User: The target is a DUF3276 family protein from Flavobacterium sp.: MKKKELYSARFSRSNRTFFFDIKETVSGIVYLQISESKLVDDQFEHQRLSVFAESLDNFTDELAKAKYALRKISEQRHSEKKRKTQKR

The starting minibinder is: NPLPRGSPAYQALKAKLFRRIYEELSRRAAEKGLSERDFADLLPYFLDYAEEKLLMGVGEEQVEEVVEEIASDFDRHAANVLEMRRRARGEAQ

Predicted starting complex, target first:
């Protein structure tokens, strides 16, 4: 059915909400839409991007790599902060 | 096939779709108590989304279907804006 709701999920943290929706083109092709609503200086900013099925595997692979890299950088910076505090 | 972006036919369809979206979203914003400022932030986002549909080949026979889809998304985004405003006020106290 054309009105049938597909997948929708969201989470909020701090001043941002992220939406994860499955959408459908008029030709019936489904895709992932990621949206962000952000409140900055009492004004909302809204953005979206779309990931079609043929790009989804590559998109998630790169996201996983970035998540891993972020964790490693964060751990390194935490360790360096600890060492500087102990030096005093 | 999508209409050529510079054509009079494309511009006429865009004007019709944008008018319908403005009318419907304005009504829903008023019903939800969304401020004019917060509506002004959301409206360009949904108008851009509507034009994306036109570029994908939406025709006149599909205008009300697109309006309904966008209005459904607007309801979710407007509810979130109101929620974030409530939390921001609570954190300021």
């Amino acid at each position: 059915m054309k009105k049938k709701e597909l997948y929708s999920a969201r989470f909020s943290r701090s001043n941002r909400t992220f939406f994860f929706d499955i959408k459908e083109t008029v030709s019936g092709i489904v895709y992932l839409q990621i949206s962000e609503s952000k409140l900055v200086d009492d004004q909302f900013e809204h953005q979206r991007l779309s990931v079609f099925a043929e790009s989804l595997d590559n998109f998630t692979d790169e996201l996983a790599k970035a998540k891993y890299a972020l964790r490693k950088i964060s751990e390194q910076r935490h360790s360096e902060k600890k060492r500087k505090t102990q030096k005093r | 096939n999508p209409l050529p972006r510079g054509s009079p036919a494309y511009q006429a369809l865009k004007a019709k779709l944008f008018r319908r979206i403005y009318e419907e979203l304005s009504r829903r914003a008023a019903e939800k108590g969304l401020s004019e400022r917060d509506f002004a932030d959301l409206l360009p986002y949904f108008l851009d989304y509507a034009e994306e549909k036109l570029l994908m080949g939406v025709g006149e026979e599909q205008v009300e279907e697109v309006v309904e889809e966008i209005a459904s998304d607007f309801d979710r985004h407007a509810a979130n804006v109101l929620e974030m405003r409530r939390r921001a006020r609570g954190e300021a106290q």

Where do they meet?

Advisor: The binder's second and third helices lie across the target's strands, which display aromatic Phe19, Phe44 and His46 and charged Asp21, Lys23 and Arg48. The target's Val26 and Asp42 sit in loops. All structures and binding changes here are computed by a model, not measured.

User: The binder's Arg76 and Arg85, in helix 3, form salt bridges with the target's Asp21 and Asp42. Could R76E+R85N give a tighter hold?

Advisor: No, the predicted hold is looser. Glu76 puts negative charge near the target's Asp21, while Asn85 only packs against its Phe44. Repulsion may contribute, but the edits are not separated.

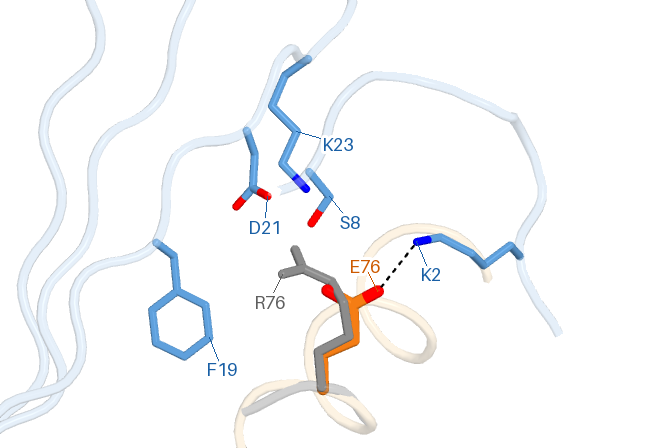
R76E near the target's Asp21 and Lys23, with the old side chain gray, the new one orange and target residues blue. Throughout, dashed lines are the polar contacts of just the one model drawn; the discussion ignores those that don't recur across predictions.

User: The binder's Tyr49 rests on the target's Arg48, and its His77 on the target's Phe19. Claim: Y49Q+H77F and the starting design bind about equally. True or false?

Advisor: False; the variant is predicted to bind better and becomes the incumbent, the design that later edits build on. Gln49 keeps the old contact, and Phe77 covers the target's Phe19 and Ser35. A less polar ring plausibly suits that aromatic patch, though either edit could be responsible.

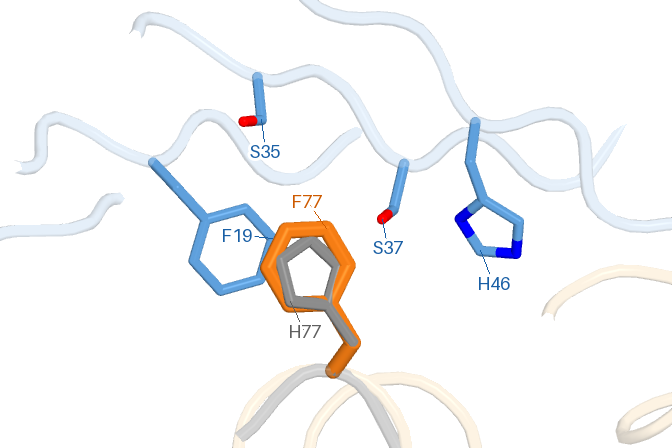
H77F beside the target's Phe19 and Ser35.

User: In helix 2, the binder's Asp41 touches the target's Phe44 and hydrogen-bonds to its backbone, while Leu42 lies against the target's His46. With D41Y+L42H as the only difference, would binding remain the same?

Advisor: No, predicted binding falls sharply. The model finds no reliable placement for the binder, so crowding by the new rings is only a guess.

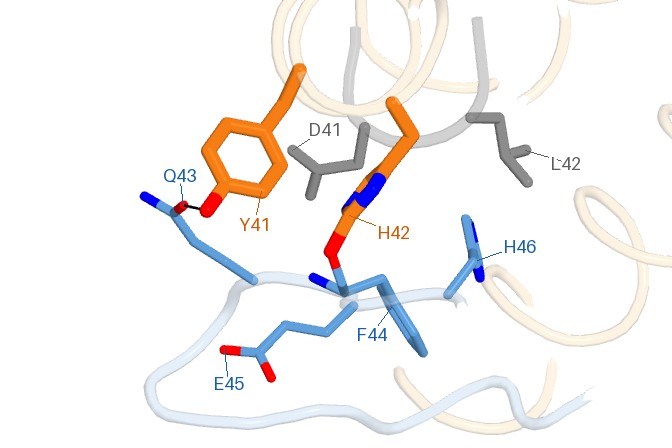
D41Y+L42H near the target's Phe44 and His46.

User: Is the binder improved by D41E+E52K? Its Asp41 meets the target's Phe44, and its Glu52 pairs with the target's Arg48.

Advisor: It appears not; modelled binding is much worse. Lys52 replaces an attraction with a likely repulsion. Glu41 keeps the backbone bond and reaches the target's Gln43, but the binder's Asp38 loses touch with that Phe44 ring.

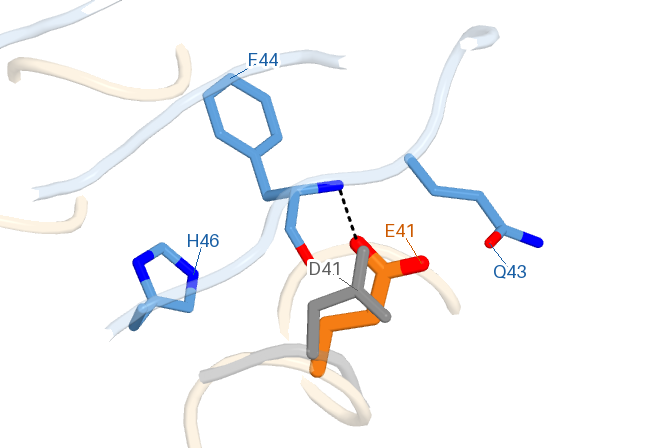
D41E beside the target's Gln43 and Phe44.

User: How does binding shift, if at all, with D41E+R85Y? The binder's Asp41 and Arg85 both touch the target's Phe44, and Arg85 also grips its Asp42.

Advisor: It shifts far downward in the prediction. Tyr85 packs against the target's Leu39 and Phe44 but gives up the Asp42 bonds. Glu41 sits as before and is common to two large losses, so its extra length is suspect.

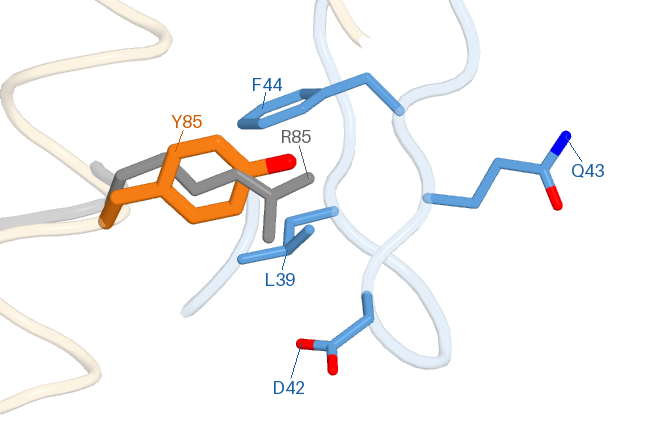
R85Y among the target's Leu39, Asp42 and Phe44.

User: The binder's Gln49 and Glu52 both contact the target's Arg48. Could Q49I+E52D tighten the hold?

Advisor: No, the computed hold stays similar, and the incumbent stands. Ile49 still packs there and Asp52 keeps the salt bridge, suggesting that charge matters more than length at 52.

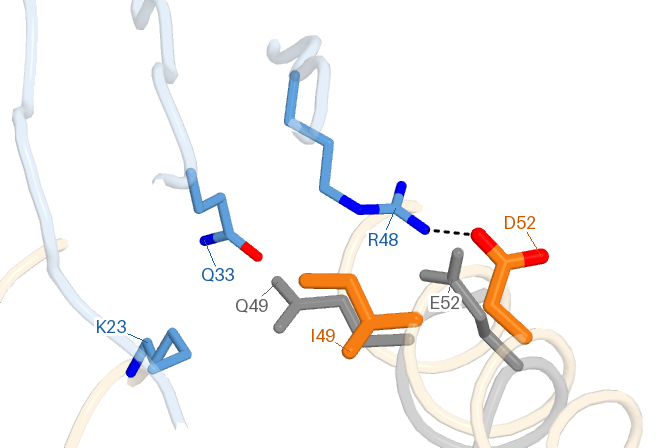
Q49I+E52D near the target's Gln33 and Arg48.

User: The binder's Glu52 and Arg85 pair with the target's Arg48 and Asp42. Claim: E52L+R85T binds about as well as the incumbent. True or false?

Advisor: False; it is predicted to bind far worse, with no trustworthy docked arrangement. Removing two salt bridges at once may be too costly.

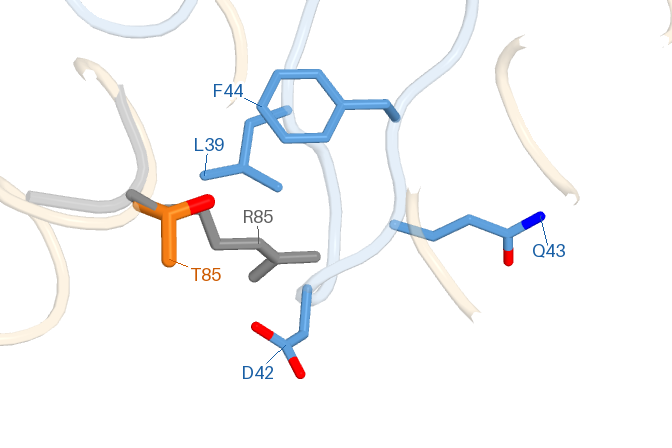
R85T near the target's Asp42 and Phe44, with the variant overlaid on the earlier design's pose.

User: The binder's Leu42 touches the target's His46, and its Arg76 pairs with the target's Asp21. Would L42I+R76F leave binding unchanged?

Advisor: No, predicted binding drops steeply, and the binder's position becomes uncertain. Phenylalanine cannot supply the lost charge, and isoleucine's branching may fit poorly, but neither explanation is isolated.

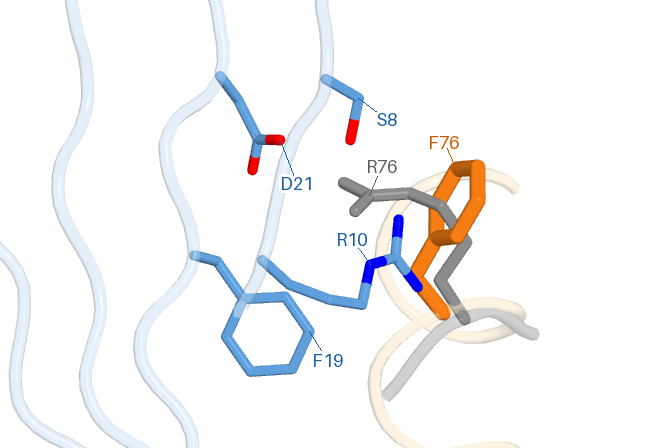
R76F near the target's Phe19 and Asp21.

User: The binder's Tyr45 spans the target's His46, Gln47 and Arg48 and hydrogen-bonds to its Ser35. The binder's Gln62 grazes the target's Val26. Is Y45E+Q62Y an improvement?

Advisor: It appears not; computed binding worsens. Glu45 gains a salt bridge with the target's Arg48 but abandons the other partners, and Tyr62 makes no lasting contact. One charge pair probably cannot replace the ring's broad coverage.

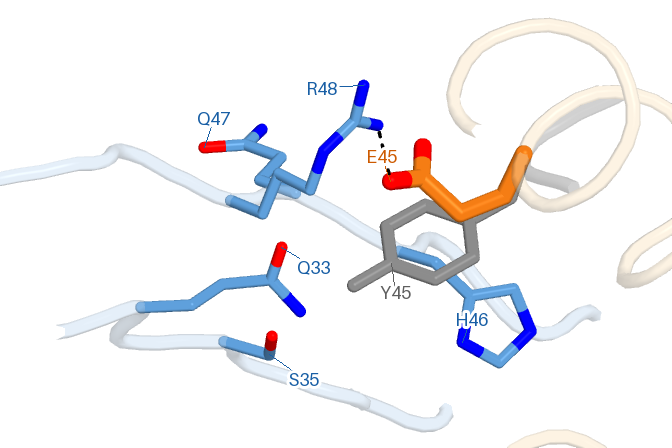
Y45E beside the target's Ser35, His46 and Arg48.

User: What shift, if any, comes with L54I+Q62H? The binder's Leu54 has no steady partner on the target, and its Gln62 just brushes the target's Val26.

Advisor: Predicted binding shifts upward, making this the incumbent. Ile54 stays off the interface. His62 packs against the target's Val26 as the binder's Val58 loses that contact, and the binder's Glu69 gains a salt bridge with the target's Lys23. A small repositioning may explain the gain.

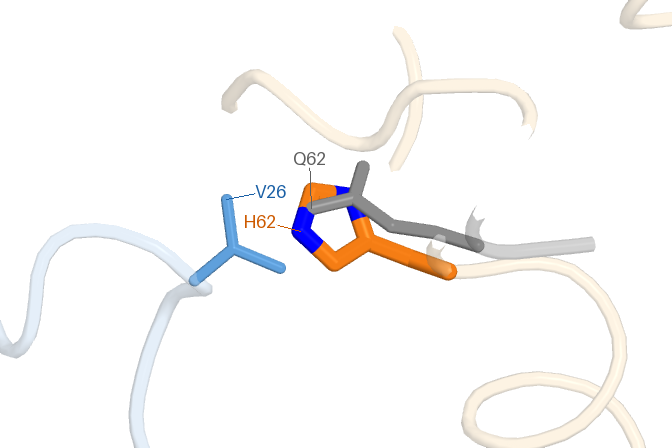
Q62H beside the target's Val26.

User: Could D41A+R85N give a tighter hold? The binder's Asp41 bonds to the target's Phe44 backbone, and its Arg85 to the target's Asp42.

Advisor: No, the modelled hold stays similar. Both bonds disappear; Ala41 still packs on the target's Phe44, which Asn85 hardly reaches. Either those bonds are dispensable here, or a smaller residue at 41 offsets their loss.

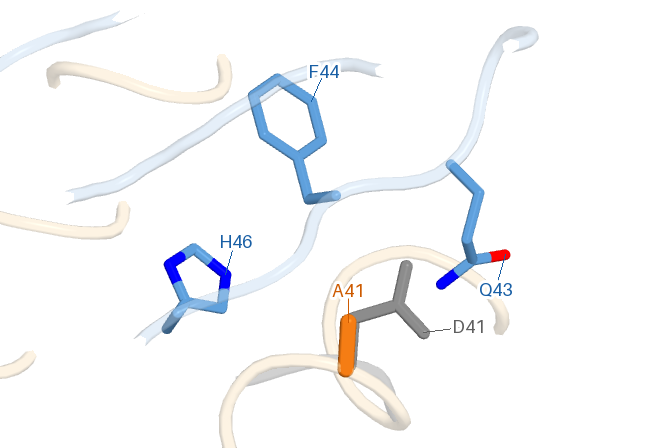
D41A near the target's Phe44 and His46.

User: The binder's Met84 lies against the target's Asn15, Arg16 and Phe44, and its Arg85 holds the target's Asp42. Claim: M84R+R85I and the incumbent bind about equally. True or false?

Advisor: False; predicted binding is much weaker, and no dependable complex emerges. Arg84 might be repelled by the target's Arg16, while Ile85 cannot form a salt bridge.

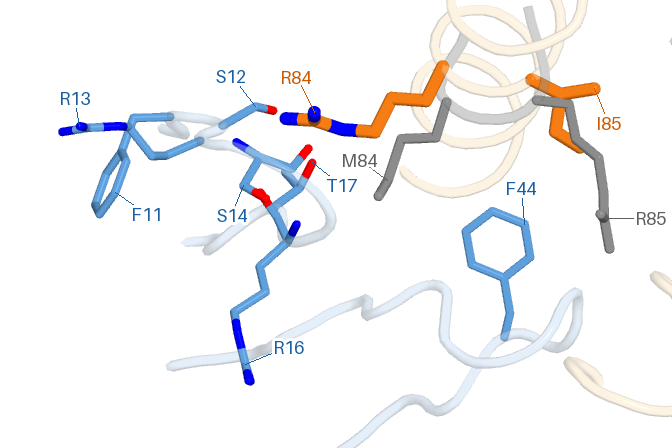
M84R+R85I near the target's Arg16 and Phe44, with the variant overlaid on the earlier design's pose.

User: The binder's Val81 touches the target's Phe44, beside Arg85's bridge to the target's Asp42. With V81N+R85K, would binding remain the same?

Advisor: Yes, about the same in the model. Lys85 preserves the bridge, and Asn81 adds hydrogen bonds to the target's Ser37 and His46. These may only repay the cost of taking polar groups out of water.

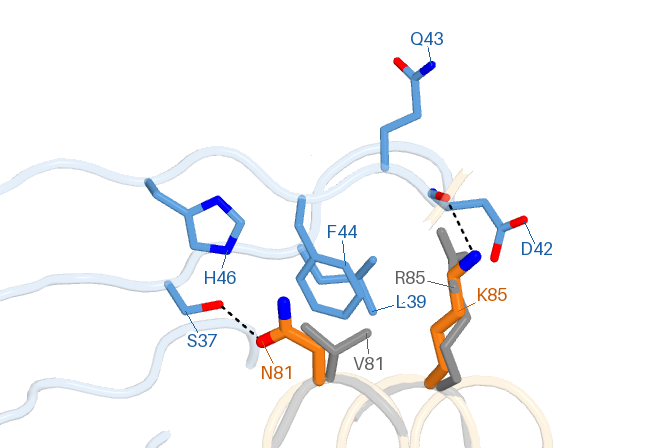
V81N+R85K among the target's Ser37, Asp42, Phe44 and His46.

User: Is the binder improved by Y45F+V58A? Its Tyr45 bonds to the target's Ser35, and its loop residue Val58 skims the target's Val26.

Advisor: It appears not; predicted binding is little changed. Phe45 loses the hydrogen bond but still covers the target's His46, Gln47 and Arg48, and Ala58 packs on its Val26. The ring seems to matter more than the hydroxyl.

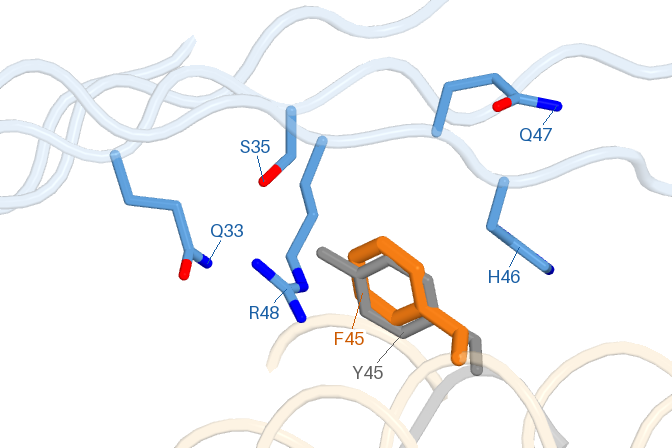
Y45F beside the target's Ser35, His46 and Arg48.

User: The binder's Lys53 lightly touches the target's Tyr31, and its Ala88 has no stable contact. Does binding shift with K53Y+A88Q?

Advisor: It doesn't shift appreciably in the prediction. Tyr53 only grazes the target's Lys23 and Tyr31, while Gln88 hydrogen-bonds to its Asp42. Such peripheral contacts probably add little.

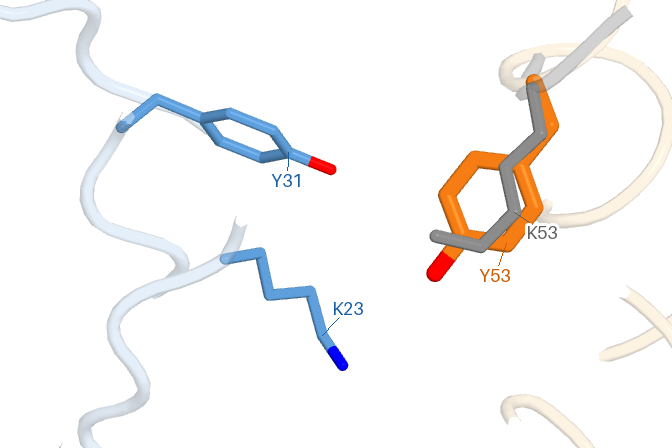
K53Y near the target's Lys23 and Tyr31.

User: The binder's Asp41 still meets the target's Phe44, while its Leu82 makes no regular target contact. Could D41S+L82Q tighten the hold?

Advisor: Yes, the predicted hold is tighter, and this becomes the incumbent. Ser41 packs on the target's Phe44 and hydrogen-bonds to its His46. A small polar side chain plausibly fits best, although Gln82, still off the interface, could help indirectly.

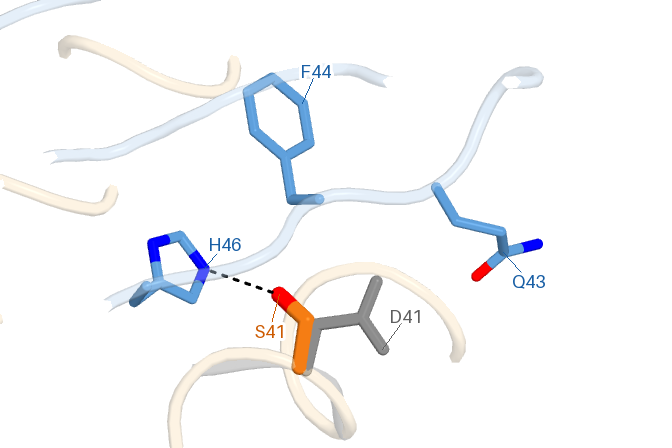
D41S between the target's Phe44 and His46.

User: The binder's Tyr45 covers the target's His46 through Arg48, and its Glu69 pairs with the target's Lys23. Claim: Y45M+E69Y and the incumbent bind about equally. True or false?

Advisor: False; the variant is expected to bind worse. Met45 loses the target's Ser35 and Gln47. Tyr69 trades its salt bridge for packing on the target's Lys3 and Lys23 and a bond to its Glu24 backbone. Losing the ring at 45, the charge at 69, or both could explain it.

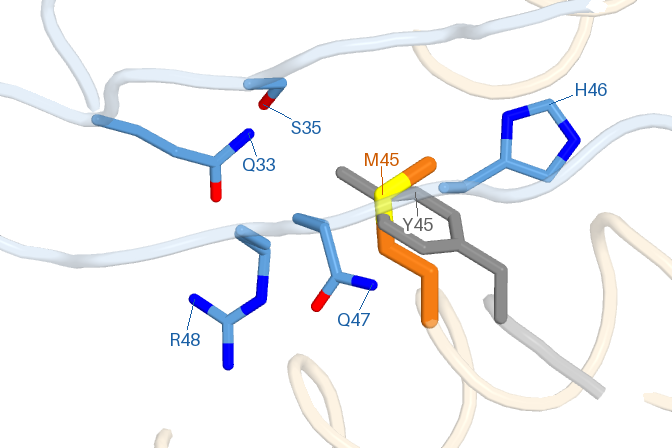
Y45M near the target's His46, Gln47 and Arg48.

User: The binder's Tyr45 bonds to the target's Ser35, and its Val81 rests on the target's Phe44. Would Y45F+V81A leave binding unchanged?

Advisor: Yes, computed binding is about the same. Phe45 keeps the ring's packing and Ala81 still reaches the target's Phe44, though the binder's Asp48 loses its bridge to the target's Arg48. Again the hydroxyl looks optional.

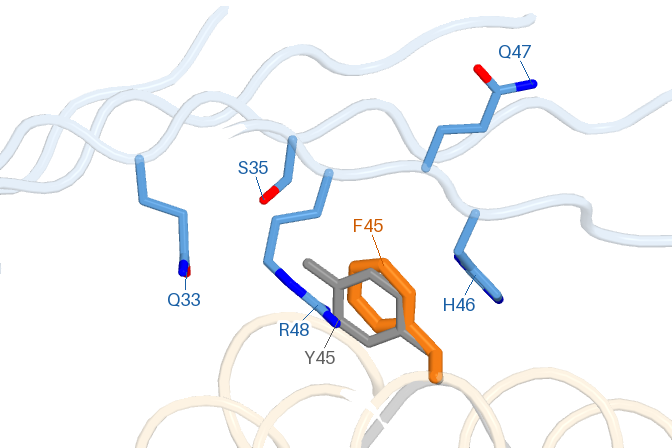
Y45F against the target's His46, Gln47 and Arg48.

User: Which design is best overall?

Advisor: The incumbent carrying D41S+Y49Q+L54I+Q62H+H77F+L82Q, with a confidently modelled interface and far better predicted binding than the start: NPLPRGSPAYQALKAKLFRRIYEELSRRAAEKGLSERDFASLLPYFLDQAEEKILMGVGEEHVEEVVEEIASDFDRFAANVQEMRRRARGEAQ

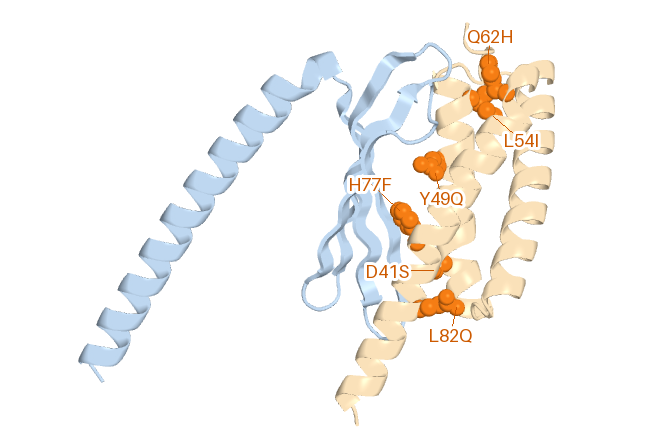
The whole final complex, with the target pale blue, the binder pale orange and side chains that differ from the start as orange spheres.

User: What does this target want from a binder?

Advisor: The predictions favor close packing framed by complementary charges, though paired edits leave individual credit uncertain. They favor an aromatic ring at binder position 45 over the target's His46 through Arg48, Phe77 on the target's Phe19, and His62 on its Val26. Binder position 41 suits a small residue, preferably serine, with Leu42 and Met84 kept against the target's His46 and Phe44 respectively.

For charges, they favor acids at binder positions 52 and 69, facing the target's Arg48 and Lys23, and Arg76 facing its Asp21. Binder position 85 accepts arginine or lysine opposite the target's Asp42, and asparagine in one pairing.

The predictions argue against larger residues at binder position 41, losing the ring at 45, and removing or reversing the charges at 52 and 76.